User: An arginine sits among several leucines on a largely helical face of my target, the Pseudomonas HTH-type transcriptional activator RhaR. I have a 69-residue minibinder for that site.

Target: MAYSQQNAARATVTPTPKKNAGGLSPQRERLVKQLILERLGETLEVTELANACSLSRSHFSRAFKCSTGLSPQEWIREQRINRAKLLIQHTDLSLTQISLECGFCDQAHFCHMFTRSEGINPFAWRCRTVRAISHATR

Starting binder: MERPERLLEKALSLVREYSKKKKKGSIPFKAFLSQIMVFQYAVKEGLYNEKVAKRMERAIESMEKELKK

Predicted starting complex, target first:
Amino acid sequence: MAYSQQNAARATVTPTPKKNAGGLSPQRERLVKQLILERLGETLEVTELANACSLSRSHFSRAFKCSTGLSPQEWIREQRINRAKLLIQHTDLSLTQISLECGFCDQAHFCHMFTRSEGINPFAWRCRTVRAISHATR
Amino acid sequence: MERPERLLEKALSLVREYSKKKKKGSIPFKAFLSQIMVFQYAVKEGLYNEKVAKRMERAIESMEKELKK
Repeated sequence: MAYSQQNAARATVTPTPKKNAGGLSPQRERLVKQLILERLGETLEVTELANACSLSRSHFSRAFKCSTGLSPQEWIREQRINRAKLLIQHTDLSLTQISLECGFCDQAHFCHMFTRSEGINPFAWRCRTVRAISHATR
Repeated sequence: MERPERLLEKALSLVREYSKKKKKGSIPFKAFLSQIMVFQYAVKEGLYNEKVAKRMERAIESMEKELKK
């Protein structure tokens, strides 16, 4: 009741000039993004992230999307793909090990998500990356 | 949110811990990876001034070289 009154009155397309009227404060946004990056290799529950911000799950999810343009789950997946790229570029780990280090449930799921994100599968991406590194005279 | 001095100090500590063991998949390795990504995020978003950002970029390069060993 009091909660819905507050939100209804302020949600009428009055986009905050800083886009943070319904979003996370800069301090909360940095806090939660750092927490996500520190725990990417683990199971991350949206409720745990919301609790870290002292927000309800529903409020947190809306605020996170307002601030970042992505749901918490979408943003986490993007960072897991970024971690996979880092490992492909700089280690000899197998794709099985990389999927585990990035918090994917198995290699097949990892390959599927990576391909959706990058347009080519991680085997091909690794081959392209190795070739590019050799050309950069490293 | 941590101050940049603490973040850089934490990164140096993690480089030392990872360099001692050099074991992929270990707890120091996982923390080391996370620190690289935290610094990459901070630089990409411009969270700190240019001087700190350059120090973070150099730290990232150093940490990436440690991964290849």

How do they meet?

Reply: The arginine is target R83, and the binder's second helix lies across it. Binder L33 and M37 pack against it, and S34 forms a hydrogen bond with it. Binder K10 and K30 form salt bridges with target E38 and E101, respectively, while the third helix reaches target H90. All structures and outcomes here come from computation, not from experiment.

User: Taking that design as the baseline, is the binder substitution S34->A good or bad for binding?

Reply: Bad, with a large predicted loss. The serine hydrogen-bonds to target R83 and to the backbone of target L37 and E38. Alanine has no hydroxyl for such bonds, and the binder adopts a different pose, with A34 against target L87. The serine probably helps set the helix's position.

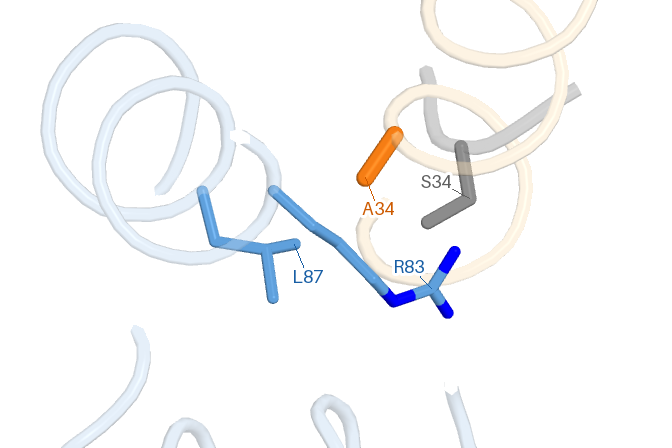
S34->A near target R83 and L87, with the old binder laid onto the new pose, the old side chain gray, the new one orange and target residues blue. The close-ups each come from a single predicted structure, whose polar contacts are dashed; a bond that most other predictions lack is treated as absent in the text.

User: Does F29->Q weaken binding?

Reply: Yes, predicted binding falls sharply. In the second helix, F29 rests against target L87 and E101. Glutamine finds no lasting contact, and binder K24 also loses target L93. A flexible polar side chain seems a poor replacement for an aromatic ring beside these leucines.

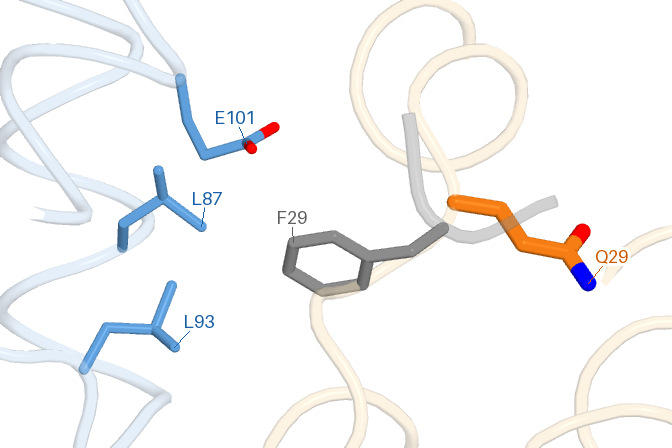
F29->Q with target L87, L93 and E101.

User: If we introduce L33->Y, should we expect the binder to improve?

Reply: No, expect a decline. Tyrosine keeps leucine's contacts with target R83 and L87 and adds E101, but the pose shifts. Binder F29 loses its contact with E101, K30 its salt bridge and K24 its contact with target L93. New contacts from the first helix to target H90 and T91 apparently do not compensate.

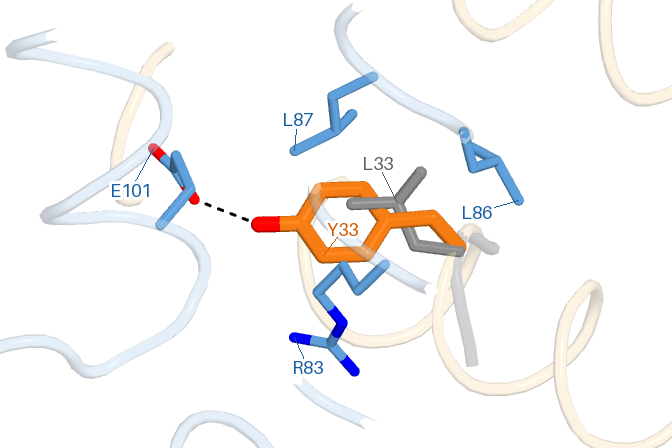
L33->Y with target R83, L86, L87 and E101.

User: What does S34->L do to affinity for the target?

Reply: It greatly reduces predicted affinity. Leucine touches target L37 and E38 but makes none of serine's hydrogen bonds. The binder shifts, gaining first-helix contacts while its M37, Y41 and E64 lose target N82, L37 and H90, respectively. Nonpolar packing does not appear to replace the polar bonds.

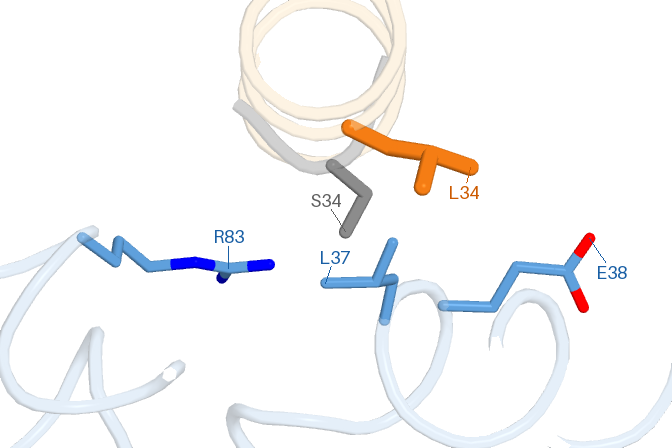
S34->L with target L37, E38 and R83.

User: Will M1->F let the binder engage the target more strongly?

Reply: No, about as strongly in the predictions. Methionine and phenylalanine both lie against target R30 from the tip of the binder chain, so the ring finds no new partner. The baseline keeps M1.

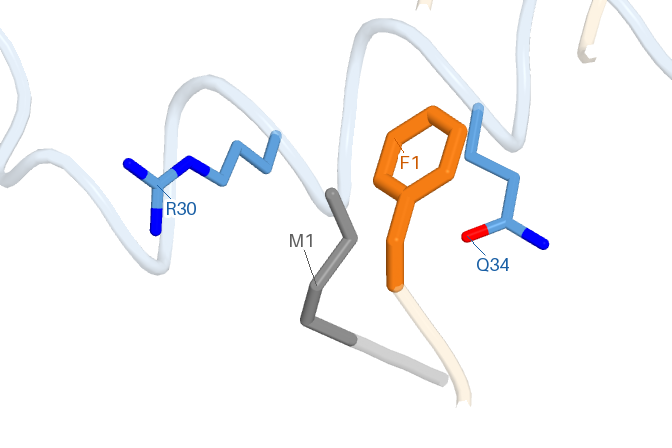
M1->F with target R30 and Q34.

User: Is V38->I something I'd regret ordering, binding-wise?

Reply: No, it improves predicted binding. Valine, in the second helix, touches target L37, while isoleucine reaches both L37 and E38. Its extra carbon plausibly fills spare room while preserving the branched, nonpolar shape. I38 joins the baseline.

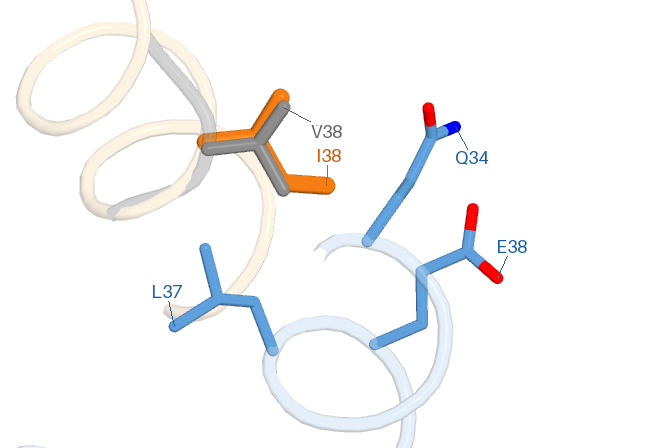
V38->I with target Q34, L37 and E38.

User: On this new baseline, is S34->L good or bad?

Reply: Bad, again by a wide predicted margin. Leucine trades the hydrogen bonds for packing against target L37 and E38, and the pose shifts. The binder's first helix gains target H90, but binder F29, L33 and M37 lose target E101, R83 and N82, respectively.

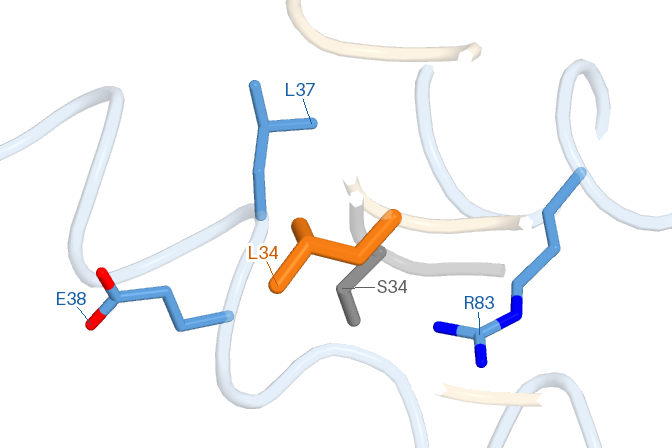
S34->L in the I38 binder, with target L37, E38 and R83.

User: Does S34->E weaken binding?

Reply: Yes, the predicted loss is large. Glutamate could in principle pair with target R83, but no reliable pose emerges, so there are no contacts to interpret. It may be too long for serine's place, or be repelled by target E38.

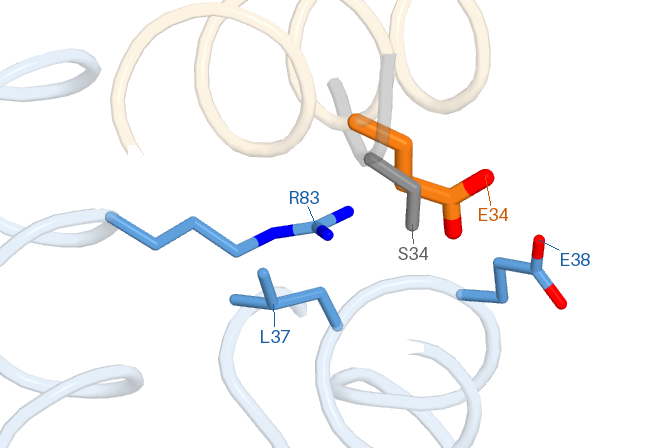
S34->E with target L37, E38 and R83.

User: Should we expect an improvement from K30->N?

Reply: No, expect no meaningful change. The lysine's salt bridge from the second helix to target E101 disappears, and asparagine only grazes target R83 and E101. That bridge seems dispensable, as charge pairs exposed to water often are. The baseline keeps K30.

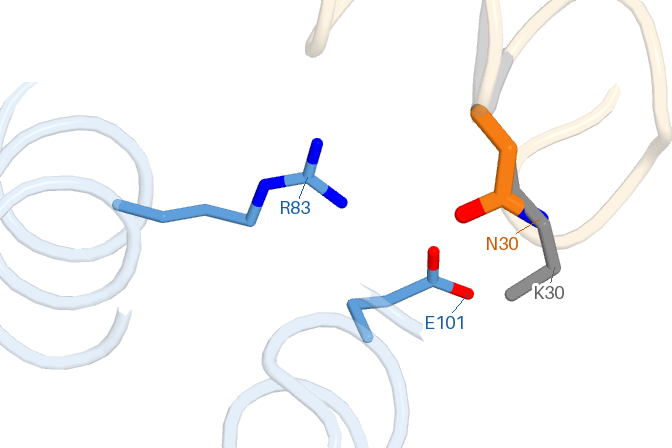
K30->N with target R83 and E101.

User: What does E64->Y do to affinity?

Reply: It leaves predicted affinity about where it is. In the current baseline, this third-helix glutamate touches target H90, and tyrosine adds target L86. Meanwhile binder L67 exchanges L86 for target T91, so the packing may simply be redistributed. The substitution is not kept.

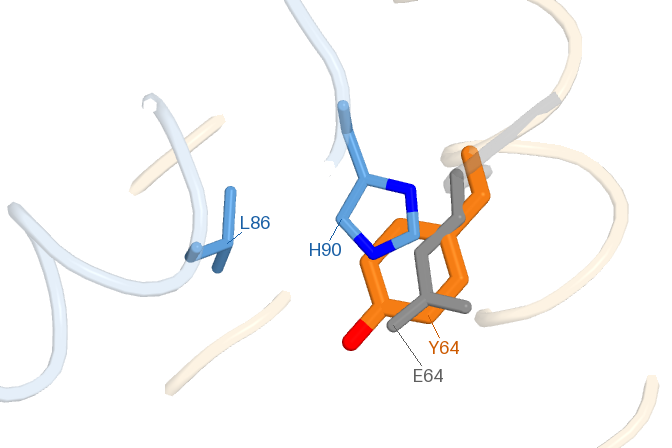
E64->Y with target L86 and H90.

User: Will S34->Q let the binder engage more strongly?

Reply: No, far less strongly, as modelled. Glutamine still hydrogen-bonds to the backbone of target E38, but lacks serine's bonds to target L37 and R83. Elsewhere, binder Y41 gains target W75 and binder L67 loses target L86. Taken with the other trials here, this suggests that the position needs both small size and hydrogen bonding.

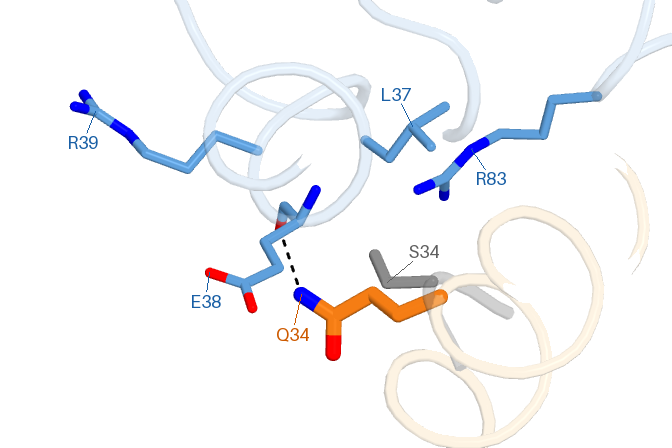
S34->Q with target L37, E38, R39 and R83.

User: Would I regret ordering E61->K?

Reply: Not really; predicted binding is essentially unchanged. Neither side chain makes a steady target contact from this third-helix position, which may be why reversing the charge is tolerated. Binder M1 picks up target R30 to no evident benefit, and the baseline keeps E61.

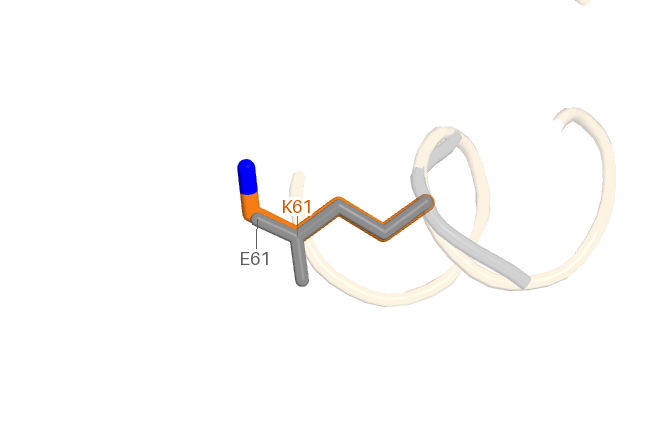
E61->K, with no target residue close enough to be drawn.

User: Good or bad for binding: L33->Y, now with I38 present?

Reply: Bad, and this time the predicted loss is large. Tyrosine again adds target E101 to R83 and L87, and the pose shifts. Binder F29 and K30 lose their interactions with E101, and S34 loses its hydrogen bond to the backbone of target E38. The larger ring seems to push its neighbours out of place.

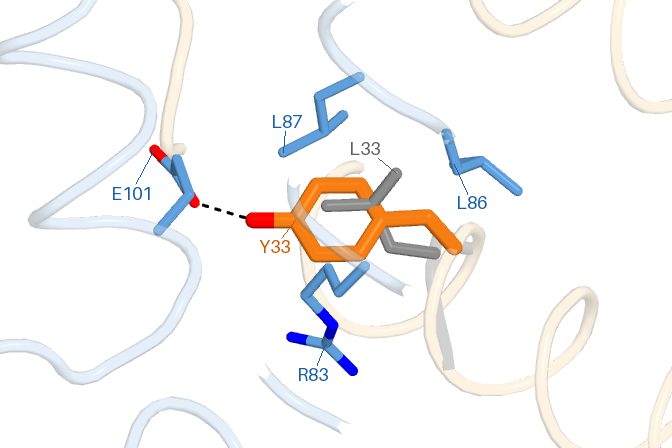
L33->Y in the I38 binder, with target R83, L86, L87 and E101.

User: Does L33->W weaken binding?

Reply: Yes, severely, according to the prediction. The binder takes a different pose, with tryptophan against target H90 instead of leucine's partners, R83 and L87. Both aromatic substitutions point to limited room at this position, and L33 stays.

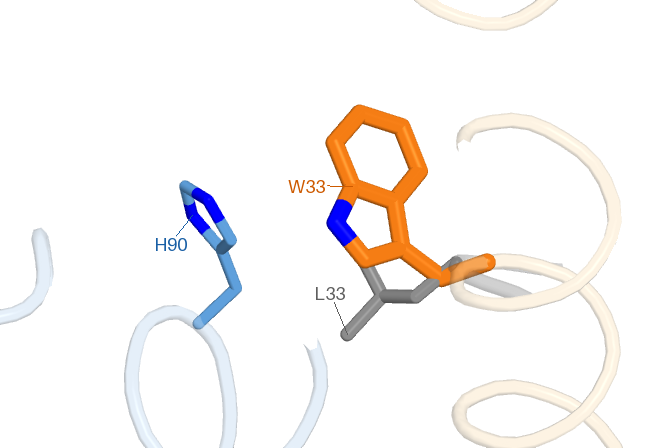
L33->W with target H90, the old binder laid onto the new pose.

User: If we introduce E64->K, should the binder improve?

Reply: No, expect much the same binding. Like tyrosine, lysine keeps target H90 and adds L86, while binder L67 loses L86. The position appears tolerant of different charges and shapes, and the baseline keeps E64.

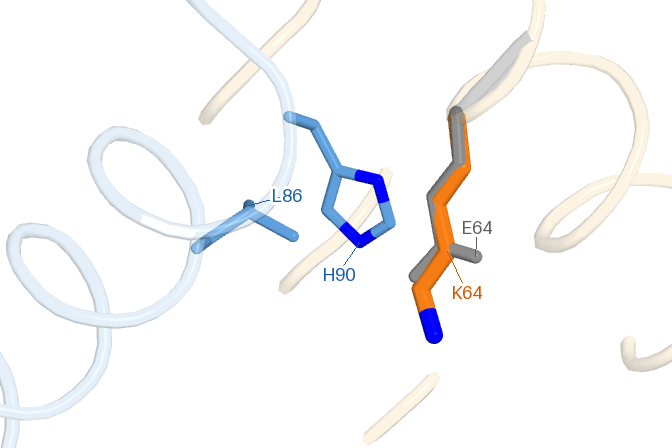
E64->K with target L86 and H90.

User: What does Q35->E do to affinity?

Reply: It raises predicted affinity, and E35 joins the baseline. Neither residue holds a steady target contact from this second-helix position, so direct contacts do not explain the gain. The pose does shift: binder L12 gains target L86 and H90, and binder R16 gains H90. In exchange, binder I36, Y41 and L47 lose target L86, L37 and R30, respectively. The benefit may come from this reseating.

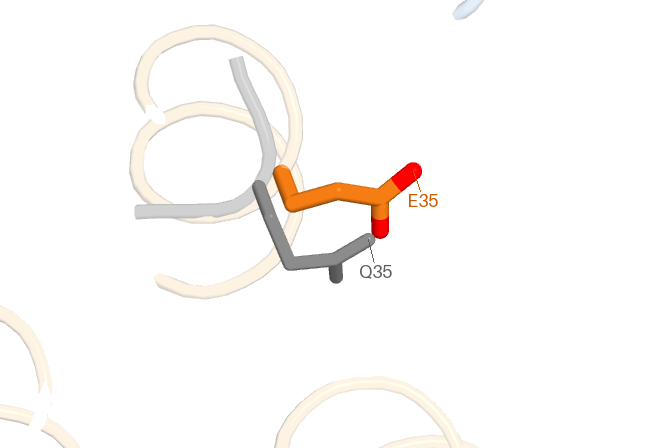
Q35->E, with no target residue close enough to be drawn.

User: Which design is best overall?

Reply: The one carrying V38->I and Q35->E. It is predicted to bind far better than the start, with a confidently modelled interface.

Final binder: MERPERLLEKALSLVREYSKKKKKGSIPFKAFLSEIMIFQYAVKEGLYNEKVAKRMERAIESMEKELKK

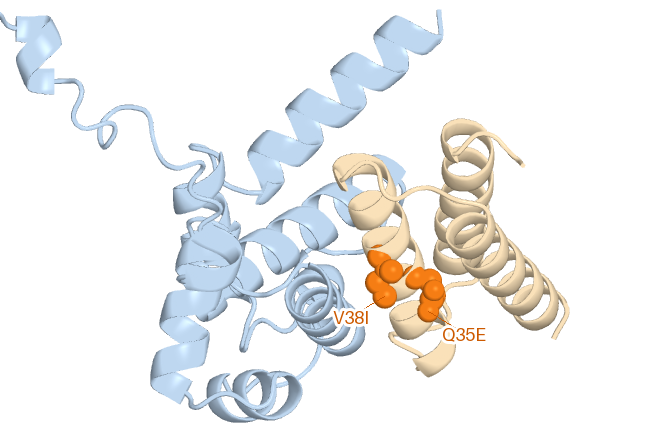
The final complex, with the target pale blue, the binder pale orange and the substituted side chains I38 and E35 as orange spheres.

User: So what does this target want from a binder?

Reply: The predictions favor a helix across target R83, with a small hydrogen-bonding residue amid nonpolar ones. Serine suits binder position 34, where in the final design it bonds to R83 and the backbone of target L37. Position 33 favors leucine against target R83 and L87, and position 29 favors phenylalanine against target L87, L93 and E101. At position 38, isoleucine does better than valine beside target L37. Binder M37 packs among target L37, L40, Q79 and R83, though no trial tests it.

Glutamate is favored at binder position 35, apparently indirectly, while the substitutions tried at 1, 30, 61 and 64 make little difference. The predictions argue against removing the hydroxyl or enlarging the side chain at 34, placing a bulky aromatic at 33, or trading the ring at 29 for a polar side chain such as glutamine.